Nanobody variants against a DUF2249 domain-containing protein

The site on this Propionibacteriales protein posed a problem of mixed chemistry: a binder had to cover leucines on a helix and neighbouring strands while accommodating the aspartates and arginines around them.

Target sequence: MATQLNLAKAPARHGGCGCGCGDASDATPELLASSLPKVVRHGAIIGGLTSMKPGQKVVLVVDHDPLPLLTQLNRVAPDALDLAYLERGPELFRLEFTRR

Starting nanobody: DVQLVESGGGLVQAGGSLRVSCAASGRLSSRAVMGWFRQAPGKEREFVAAISRRDGSTYYADSVKGRFTISRDSAKNTVYLQMNSLKPEDTAVYYCAAGLLNVLDYFDHEELINYWGQGTQVTVSS

Backbone model:
């Protein structure tokens, strides 16, 4: 069983670079939602976002505005995260989450 | 838990002005988005205006742009809606709302609202 999570920029634990590898050390890591199996996607994203330490950031990359995910996040972990949209479609959405 | 309490509603003549306030009690994040919805008799509740508590950026429904101004007093967890050039069509119950995910441009999605006030009546007579 793989023990690693994939990040958009840095899949080193899964056969490539880890978070931040090959990029400037200050770059916010990206999480490509499509790299996660659908059956666990929402749970894995919510679990990952809420497990960050205060002040840590990740950019979620999705191909649609993820209102169902945001609604679910509001229900299970209200007040855990700040959100900023870095890119708002129409083809690609990049949401920066900051752990509070 | 967080409670939102509106005040300042009332009766005003068309063309007049009114300011409504919403105070948040409890532990509301300084990064939350706060704002206003309204519901006229027999109609669905509609978005009016929103403000980010962190940076003060604002977002308005087209029907109120240029007439309404939302502002904040982050020291007291209070937001204000200054309503100018009021029309009879602005008659509604005005609800304060708060969203914990900082989603200013999508505040008009009710499913993202975490807290609602009880509402304050604004009546604009012709």
């Amino acid at each position: 069983m793989a023990t690693q999570l994939n990040l958009a920029k840095a899949p080193a634990r899964h056969g490539g670079c880890g978070c931040g590898c090959g990029d400037a050390s200050d770059a916010t890591p990206e999480l490509l939602a499509s790299s996660l199996p659908k059956v666990v996607r929402h749970g894995a994203i919510i679990g990952g976002l809420t497990s960050m330490k205060p002040g840590q950031k990740v950019v979620l990359v999705v191909d649609h505005d993820p209102l169902p995910l945001l609604t679910q996040l509001n229900r299970v972990a209200p007040d855990a995260l700040d959100l900023a949209y870095l890119e708002r479609g129409p083809e690609l959405f990049r949401l920066e989450f900051t752990r509070r | 838990d967080v409670q939102l309490v509106e005040s300042g509603g009332g009766l005003v003549q068309a063309g007049g002005s009114l300011r409504v306030s919403c105070a948040a009690s409890g532990r509301l994040s300084s990064r939350a988005v706060m704002g206003w919805f309204r519901q006229a008799p027999g109609k669905e509740r509609e978005f009016v205006a929103a403000i980010s508590r962190r940076d003060g950026s604002t977002y308005y429904a087209d029907s109120v742009k240029g007439r309404f101004t939302i502002s904040r007093d982050s020291a007291k967890n209070t937001v204000y809606l200054q309503m100018n050039s009021l029309k009879p069509e602005d008659t509604a119950v005005y609800y304060c709302a708060a969203g914990l995910l900082n989603v200013l441009d999508y505040f008009d999605h009710e499913e993202l609202i975490n807290y609602w006030g009880q509402g304050t009546q604004v009546t604009v007579s012709s």

All structures and binding changes were computed by a prediction model, not measured. Numbering ran sequentially along each chain, without an antibody scheme. Each variant was compared with the working design, the best so far. Mutations were all in the binder, in CDR3 unless noted.

Variant 1. Phenylalanine in place of Arg31, in CDR1, was predicted to decrease binding. The arginine had formed a salt bridge with target Asp82, though it lay near the like charge of target Arg100. The variant could not be placed reliably, suggesting that the bridge mattered more than the repulsion. The starting design stayed.

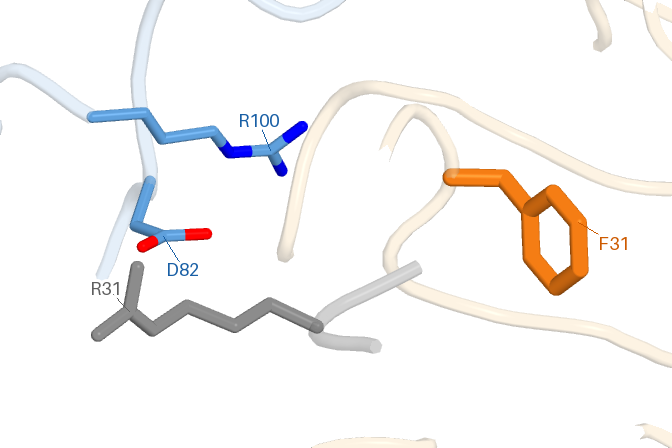
Phenylalanine (orange) in place of Arg31 (gray), laid onto the earlier pose, with target Asp82 and Arg100 (blue). These views use one predicted model apiece and draw its polar contacts as dashes; a bond that most other predictions lack is treated as absent in the text.

Variant 2. Histidine in place of Tyr106 tightened modelled binding. The tyrosine had packed against target Asp65, Tyr85 and Arg88. Histidine kept its hydrogen bond to Asp65 and packed against target Leu67 and Tyr85, while binder Leu101 gained contact with target Leu83 and Phe97. The smaller ring may have let the loop settle better. This became the working design.

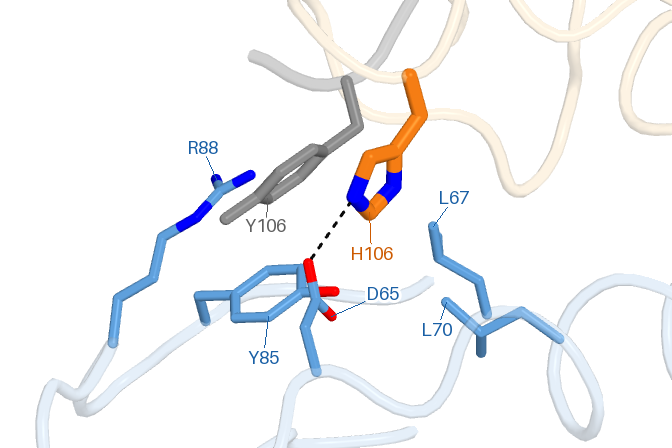
Histidine in place of Tyr106, with target Asp65, Leu67, Tyr85 and Arg88.

Variant 3. The outcome of asparagine in place of Glu111 was no real change in predicted binding. The shorter, neutral side chain only grazed target Thr71, where glutamate had packed. Binder Leu101 traded target Phe97 for Leu70, and binder Arg31 approached target Arg100. The mutation was not kept.

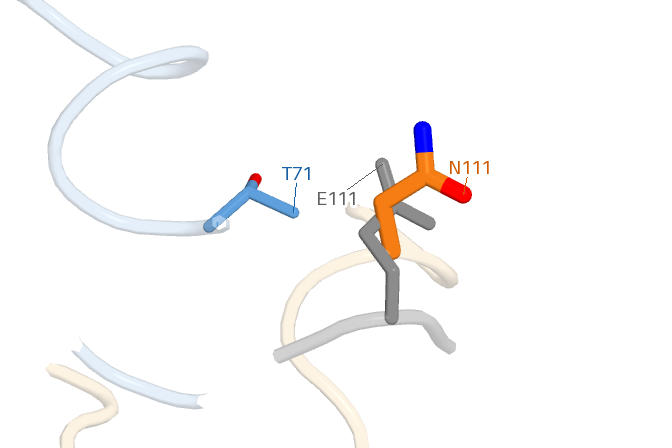
Asparagine in place of Glu111, with target Thr71.

Variant 4. Tyrosine in place of Leu101 hindered computed binding and was dropped. Leucine had nestled against target Leu73, Leu83 and Phe97. Tyrosine packed against target Leu73, Asn74 and Leu81 and hydrogen-bonded to the backbone of Ala77, Ala80 and Leu81. These polar contacts apparently did not repay the lost hydrophobic packing on Leu83 and Phe97.

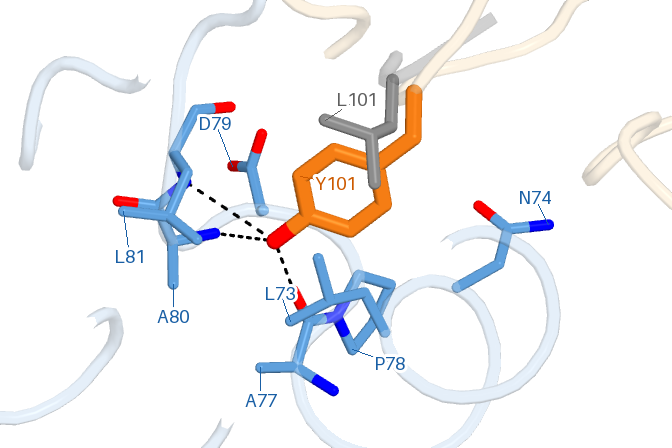
Tyrosine in place of Leu101, with target Leu73, Asn74, Ala77, Ala80 and Leu81.

Variant 5. Phenylalanine in place of Leu100, lysine in place of His106 and tyrosine in place of Leu112 were together predicted to be highly detrimental. The original residues had touched, respectively, target Asp79; Asp65, Leu67 and Tyr85; and Leu70, Thr71 and Asn74. No dependable complex emerged, and no single mutation could be blamed. All were discarded.

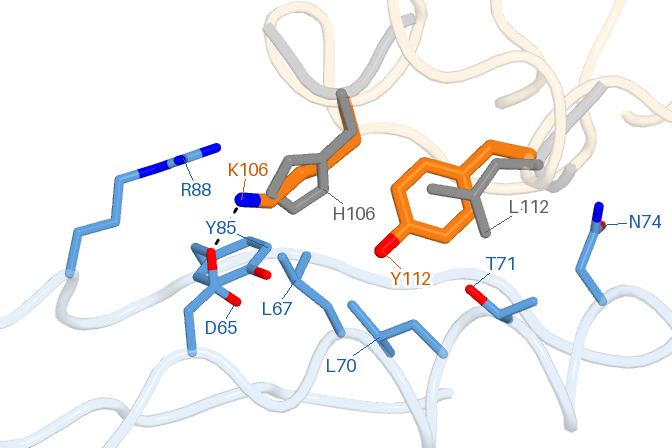
Lysine in place of His106 and tyrosine in place of Leu112, with target Asp65, Leu67, Leu70, Thr71, Asn74 and Tyr85.

Variant 6. With glutamate in place of Val103, predicted binding went down. Glutamate retained valine's packing on target Tyr85 and added a salt bridge to target Arg88, but binder Leu101 lost target Phe97. Stripping water from a carboxylate beside this hydrophobic strand surface may have cost more than the bridge returned. Valine stayed.

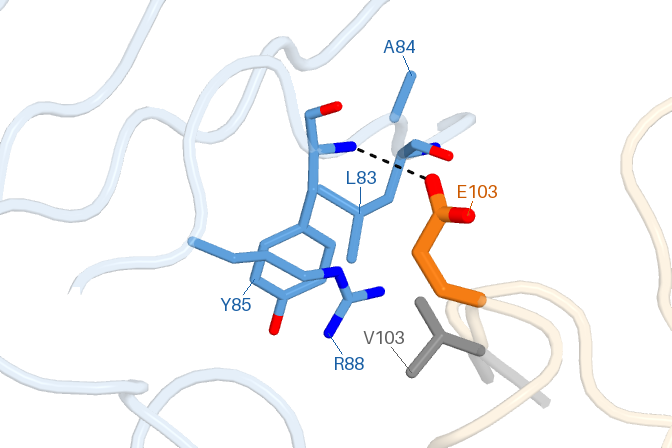
Glutamate in place of Val103, with target Leu83, Tyr85 and Arg88.

Variant 7. The computed change for arginine in place of Asn114 was a large decrease in binding. Asparagine had hydrogen-bonded to Asn74 on the target helix. The variant's position was uncertain, but a long, charged side chain plausibly could not reproduce that short polar link. Asparagine was retained.

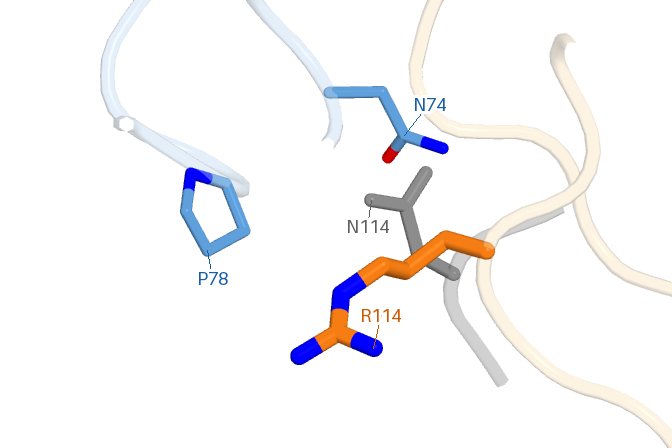
Arginine in place of Asn114, with target Asn74 and Pro78.

Variant 8. Isoleucine in place of Leu100 loosened modelled binding and was rejected. Packing moved from Asp79 to Pro78 in the target loop. Binder Leu101 gained a backbone hydrogen bond to target Asn74 but lost Leu83 and Phe97. Branching nearer the backbone may have shifted this hydrophobic neighbour.

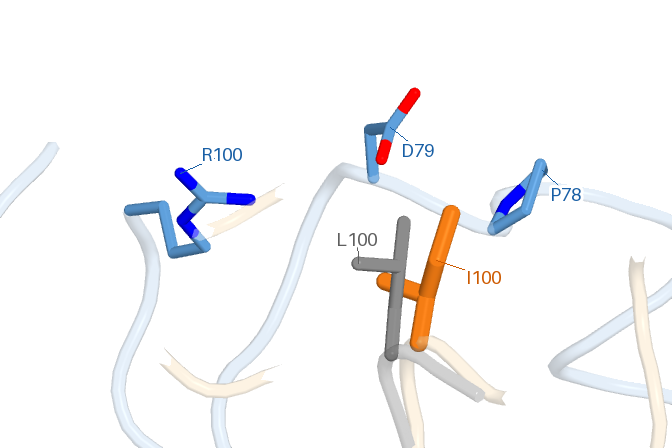
Isoleucine in place of Leu100, with target Pro78, Asp79 and Arg100.

Variant 9. The outcome of serine in place of Gly99, tryptophan in place of Leu101 and serine in place of Asn102 was a predicted gain in binding. Position 99 made no steady contact before or after. Tryptophan gave up target Phe97 but spanned Leu70, Leu73, Asn74 and Leu83, hydrogen-bonding to Asn74; unlike tyrosine, it kept Leu83. Ser102 bonded to the backbone of target Leu83, where asparagine had no steady partner. The backbone bond to target Asn74 passed from binder Leu112 to Glu111, and binder His106 lost its bond to target Asp65. The mutations shared the credit and all entered the working design.

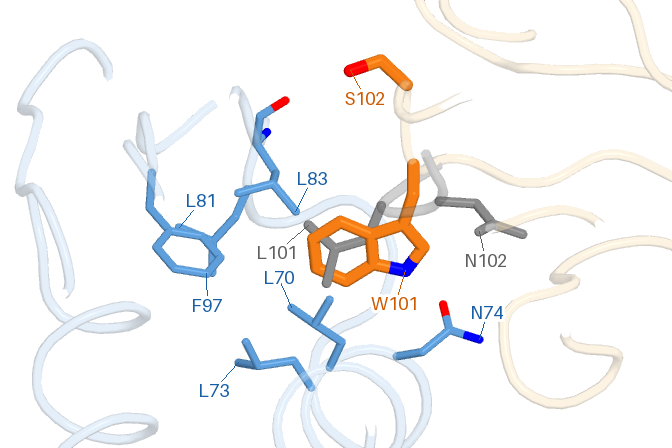
Tryptophan in place of Leu101 and serine in place of Asn102, with target Leu70, Leu73, Asn74 and Leu83.

Variant 10. Phenylalanine in place of both Leu100 and Ser102, with isoleucine in place of Val103, greatly hindered computed binding. Phe100 added packing on target Pro78 but lacked leucine's backbone hydrogen bond to target Arg100. Phe102 rested against that arginine instead of bonding to target Leu83, and Ile103 kept Leu83 but lost Tyr85. Added bulk seemed to have displaced hydrogen bonds, and the set was dropped.

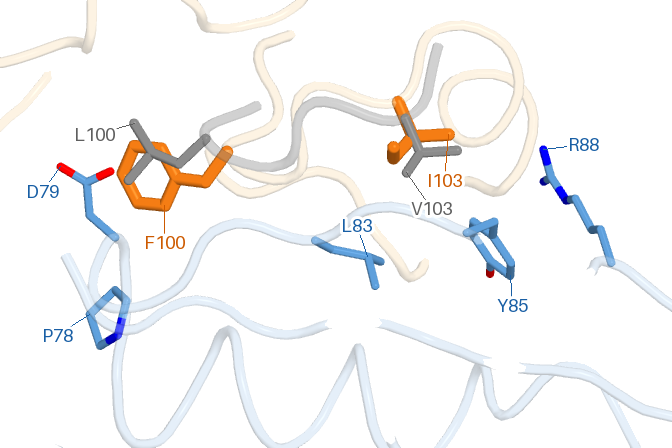
Phenylalanine in place of Leu100 and isoleucine in place of Val103, with target Pro78, Asp79, Leu83 and Tyr85.

Variant 11. Isoleucine in place of CDR1 Arg31, alanine in place of Trp101 and asparagine in place of Leu112 were predicted to be very damaging. Arg31 had by then only brushed target Asp82, whereas Trp101 and Leu112 had covered leucines of the target helix. Losing that cover was a plausible cause, though no trustworthy pose was found and the effects were inseparable. None was kept.

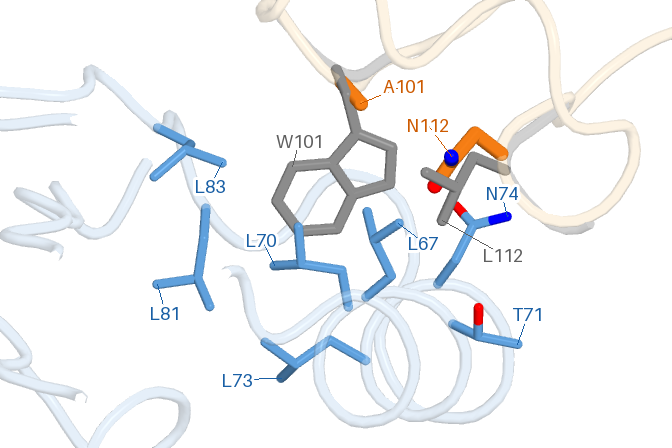
Alanine in place of Trp101 and asparagine in place of Leu112, laid onto the earlier pose, with target Leu70, Leu73, Asn74 and Leu83.

Variant 12. With lysine in place of Leu112, predicted binding fell sharply, and the model found no settled arrangement. Leucine had packed against target Leu70, a nonpolar partner that presumably suited a charged side chain poorly. Leucine stayed.

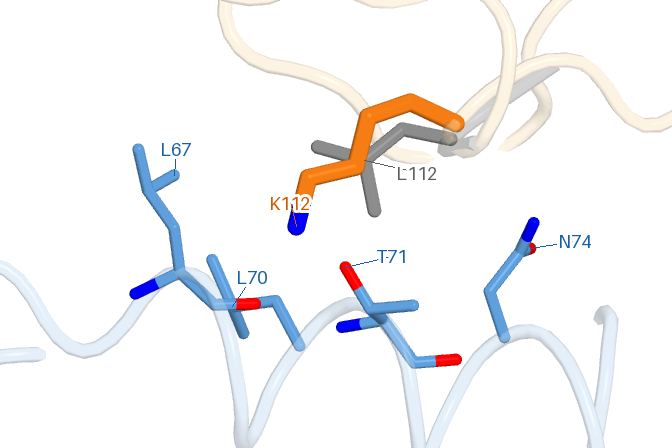
Lysine in place of Leu112, laid onto the earlier pose, with target Leu67, Leu70, Thr71 and Asn74.

Variant 13. The computed change for alanine in place of Leu100 was a steep decrease in binding. Leucine had packed on target Asp79 while its backbone bonded to target Arg100. The variant had no reliable pose; a methyl group was perhaps too small to hold this stretch in position. It was discarded.

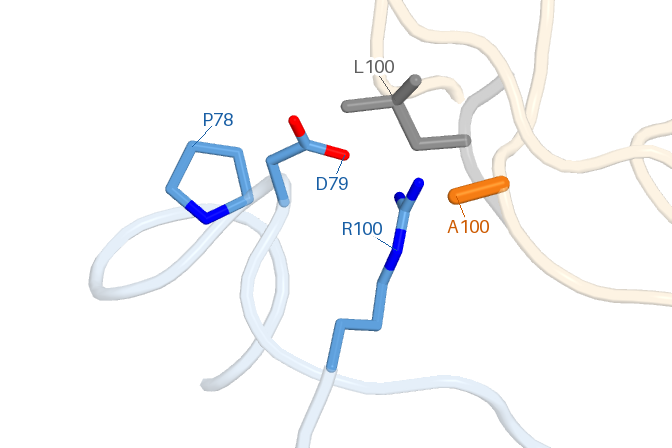
Alanine in place of Leu100, with target Pro78, Asp79 and Arg100.

Variant 14. Phenylalanine in place of Leu100, this time alone, greatly loosened modelled binding. The ring packed on target Pro78 as well as Asp79, but the backbone bond to target Arg100 disappeared. Binder Glu111 and Asn114 lost their hydrogen bonds to target Asn74, though Leu112 regained one. This mutation could have sufficed to spoil variants 5 and 10, and was rejected.

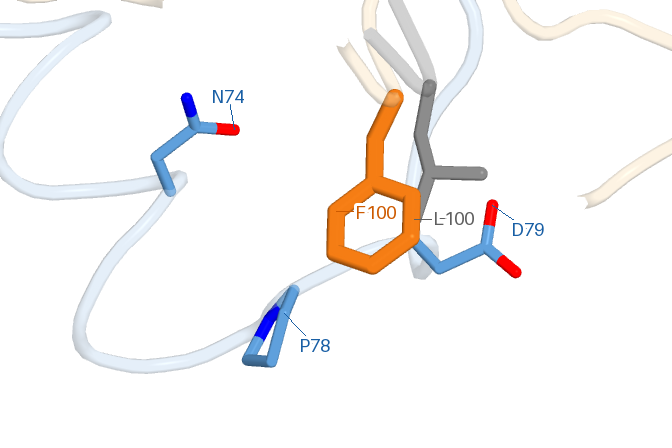
Phenylalanine in place of Leu100, with target Asn74, Pro78 and Asp79.

Variant 15. The outcome of asparagine in place of Glu111, on the current working design, was a gain in predicted binding. Both residues packed on target Thr71 and made a backbone hydrogen bond to target Asn74, so the contacts did not explain it. The mutation had been neutral in variant 3, suggesting dependence on the surrounding loop. It was carried forward.

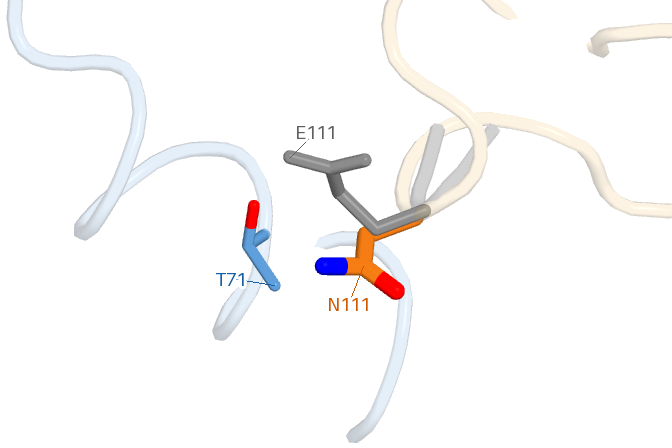
Asparagine in place of Glu111, with target Thr71.

Variant 16. Isoleucine in place of Leu100, in this newer background, severely hindered computed binding. Leucine had still engaged target Asp79 and Arg100, whereas the variant could not be positioned with confidence. With smaller, larger and isomeric replacements all faring worse, leucine's particular shape appeared to matter, and it stayed.

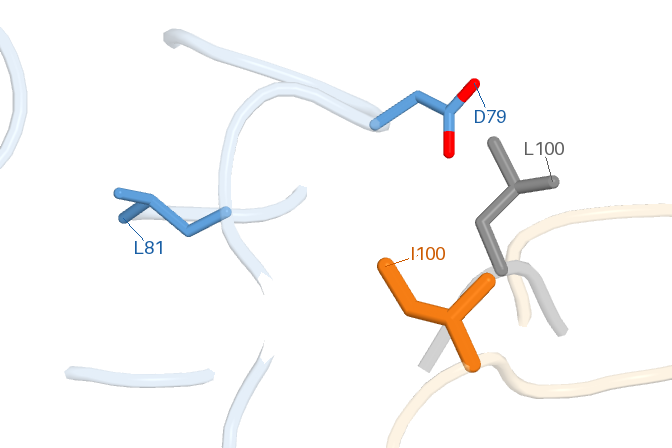
Isoleucine in place of Leu100, with target Asp79 and Leu81.

Variant 17. Alanine in place of Asp105 was predicted to be strongly detrimental. Aspartate had formed a salt bridge with target Arg88, which alanine scarcely reached. Binder Trp101, Ser102 and His106 recovered contacts with target Leu70, Leu83 and Asp65, respectively, but these apparently could not replace the charge pair. Aspartate was retained.

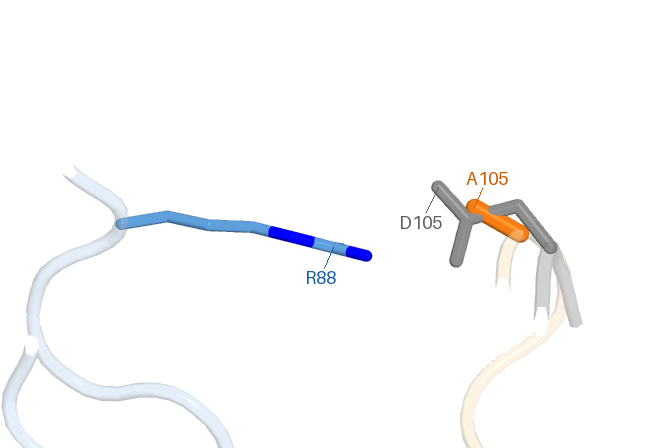
Alanine in place of Asp105, with target Arg88.

The best design was variant 15, with a confidently modelled interface and far better predicted binding than the start. It carried Ser99, Trp101, Ser102, His106 and Asn111.

Final nanobody: DVQLVESGGGLVQAGGSLRVSCAASGRLSSRAVMGWFRQAPGKEREFVAAISRRDGSTYYADSVKGRFTISRDSAKNTVYLQMNSLKPEDTAVYYCAASLWSVLDHFDHENLINYWGQGTQVTVSS

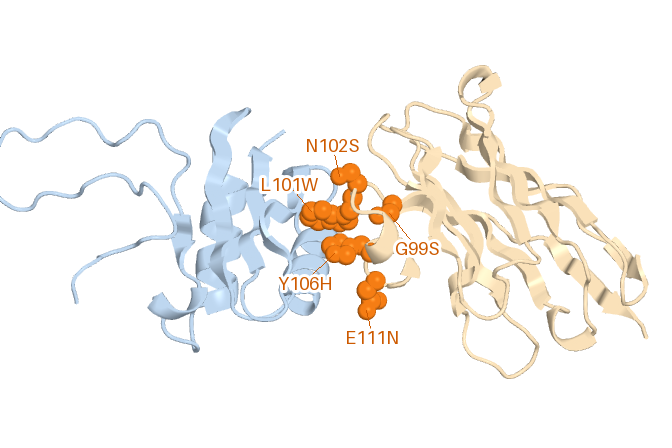
The final complex, with the target pale blue, the binder pale orange and side chains differing from the start as orange spheres.

The predictions favored a hydrophobic centre held by specific polar contacts. At the centre were binder Trp101, bridging target Leu73 and Leu83 and bonding to Asn74 (introduced only alongside the two serines); Val103 against target Leu83 and Tyr85; and Leu112 against target Leu70. Binder position 100 called for leucine, packing on target Asp79 with its backbone bonded to target Arg100.

Around these, the predictions favored binder Arg31 opposite target Asp82, binder Asp105 opposite target Arg88, and compact, neutral asparagines at binder 111 and 114 beside target Asn74. Histidine was preferred to tyrosine at binder 106, by target Tyr85, while binder His109 covered target Leu67 but was never varied. The predictions disfavored removing either salt bridge, placing glutamate at binder 103, lysine at 112, arginine at 114 or tyrosine at 101, and reshaping Leu100, even where a mutation added contacts.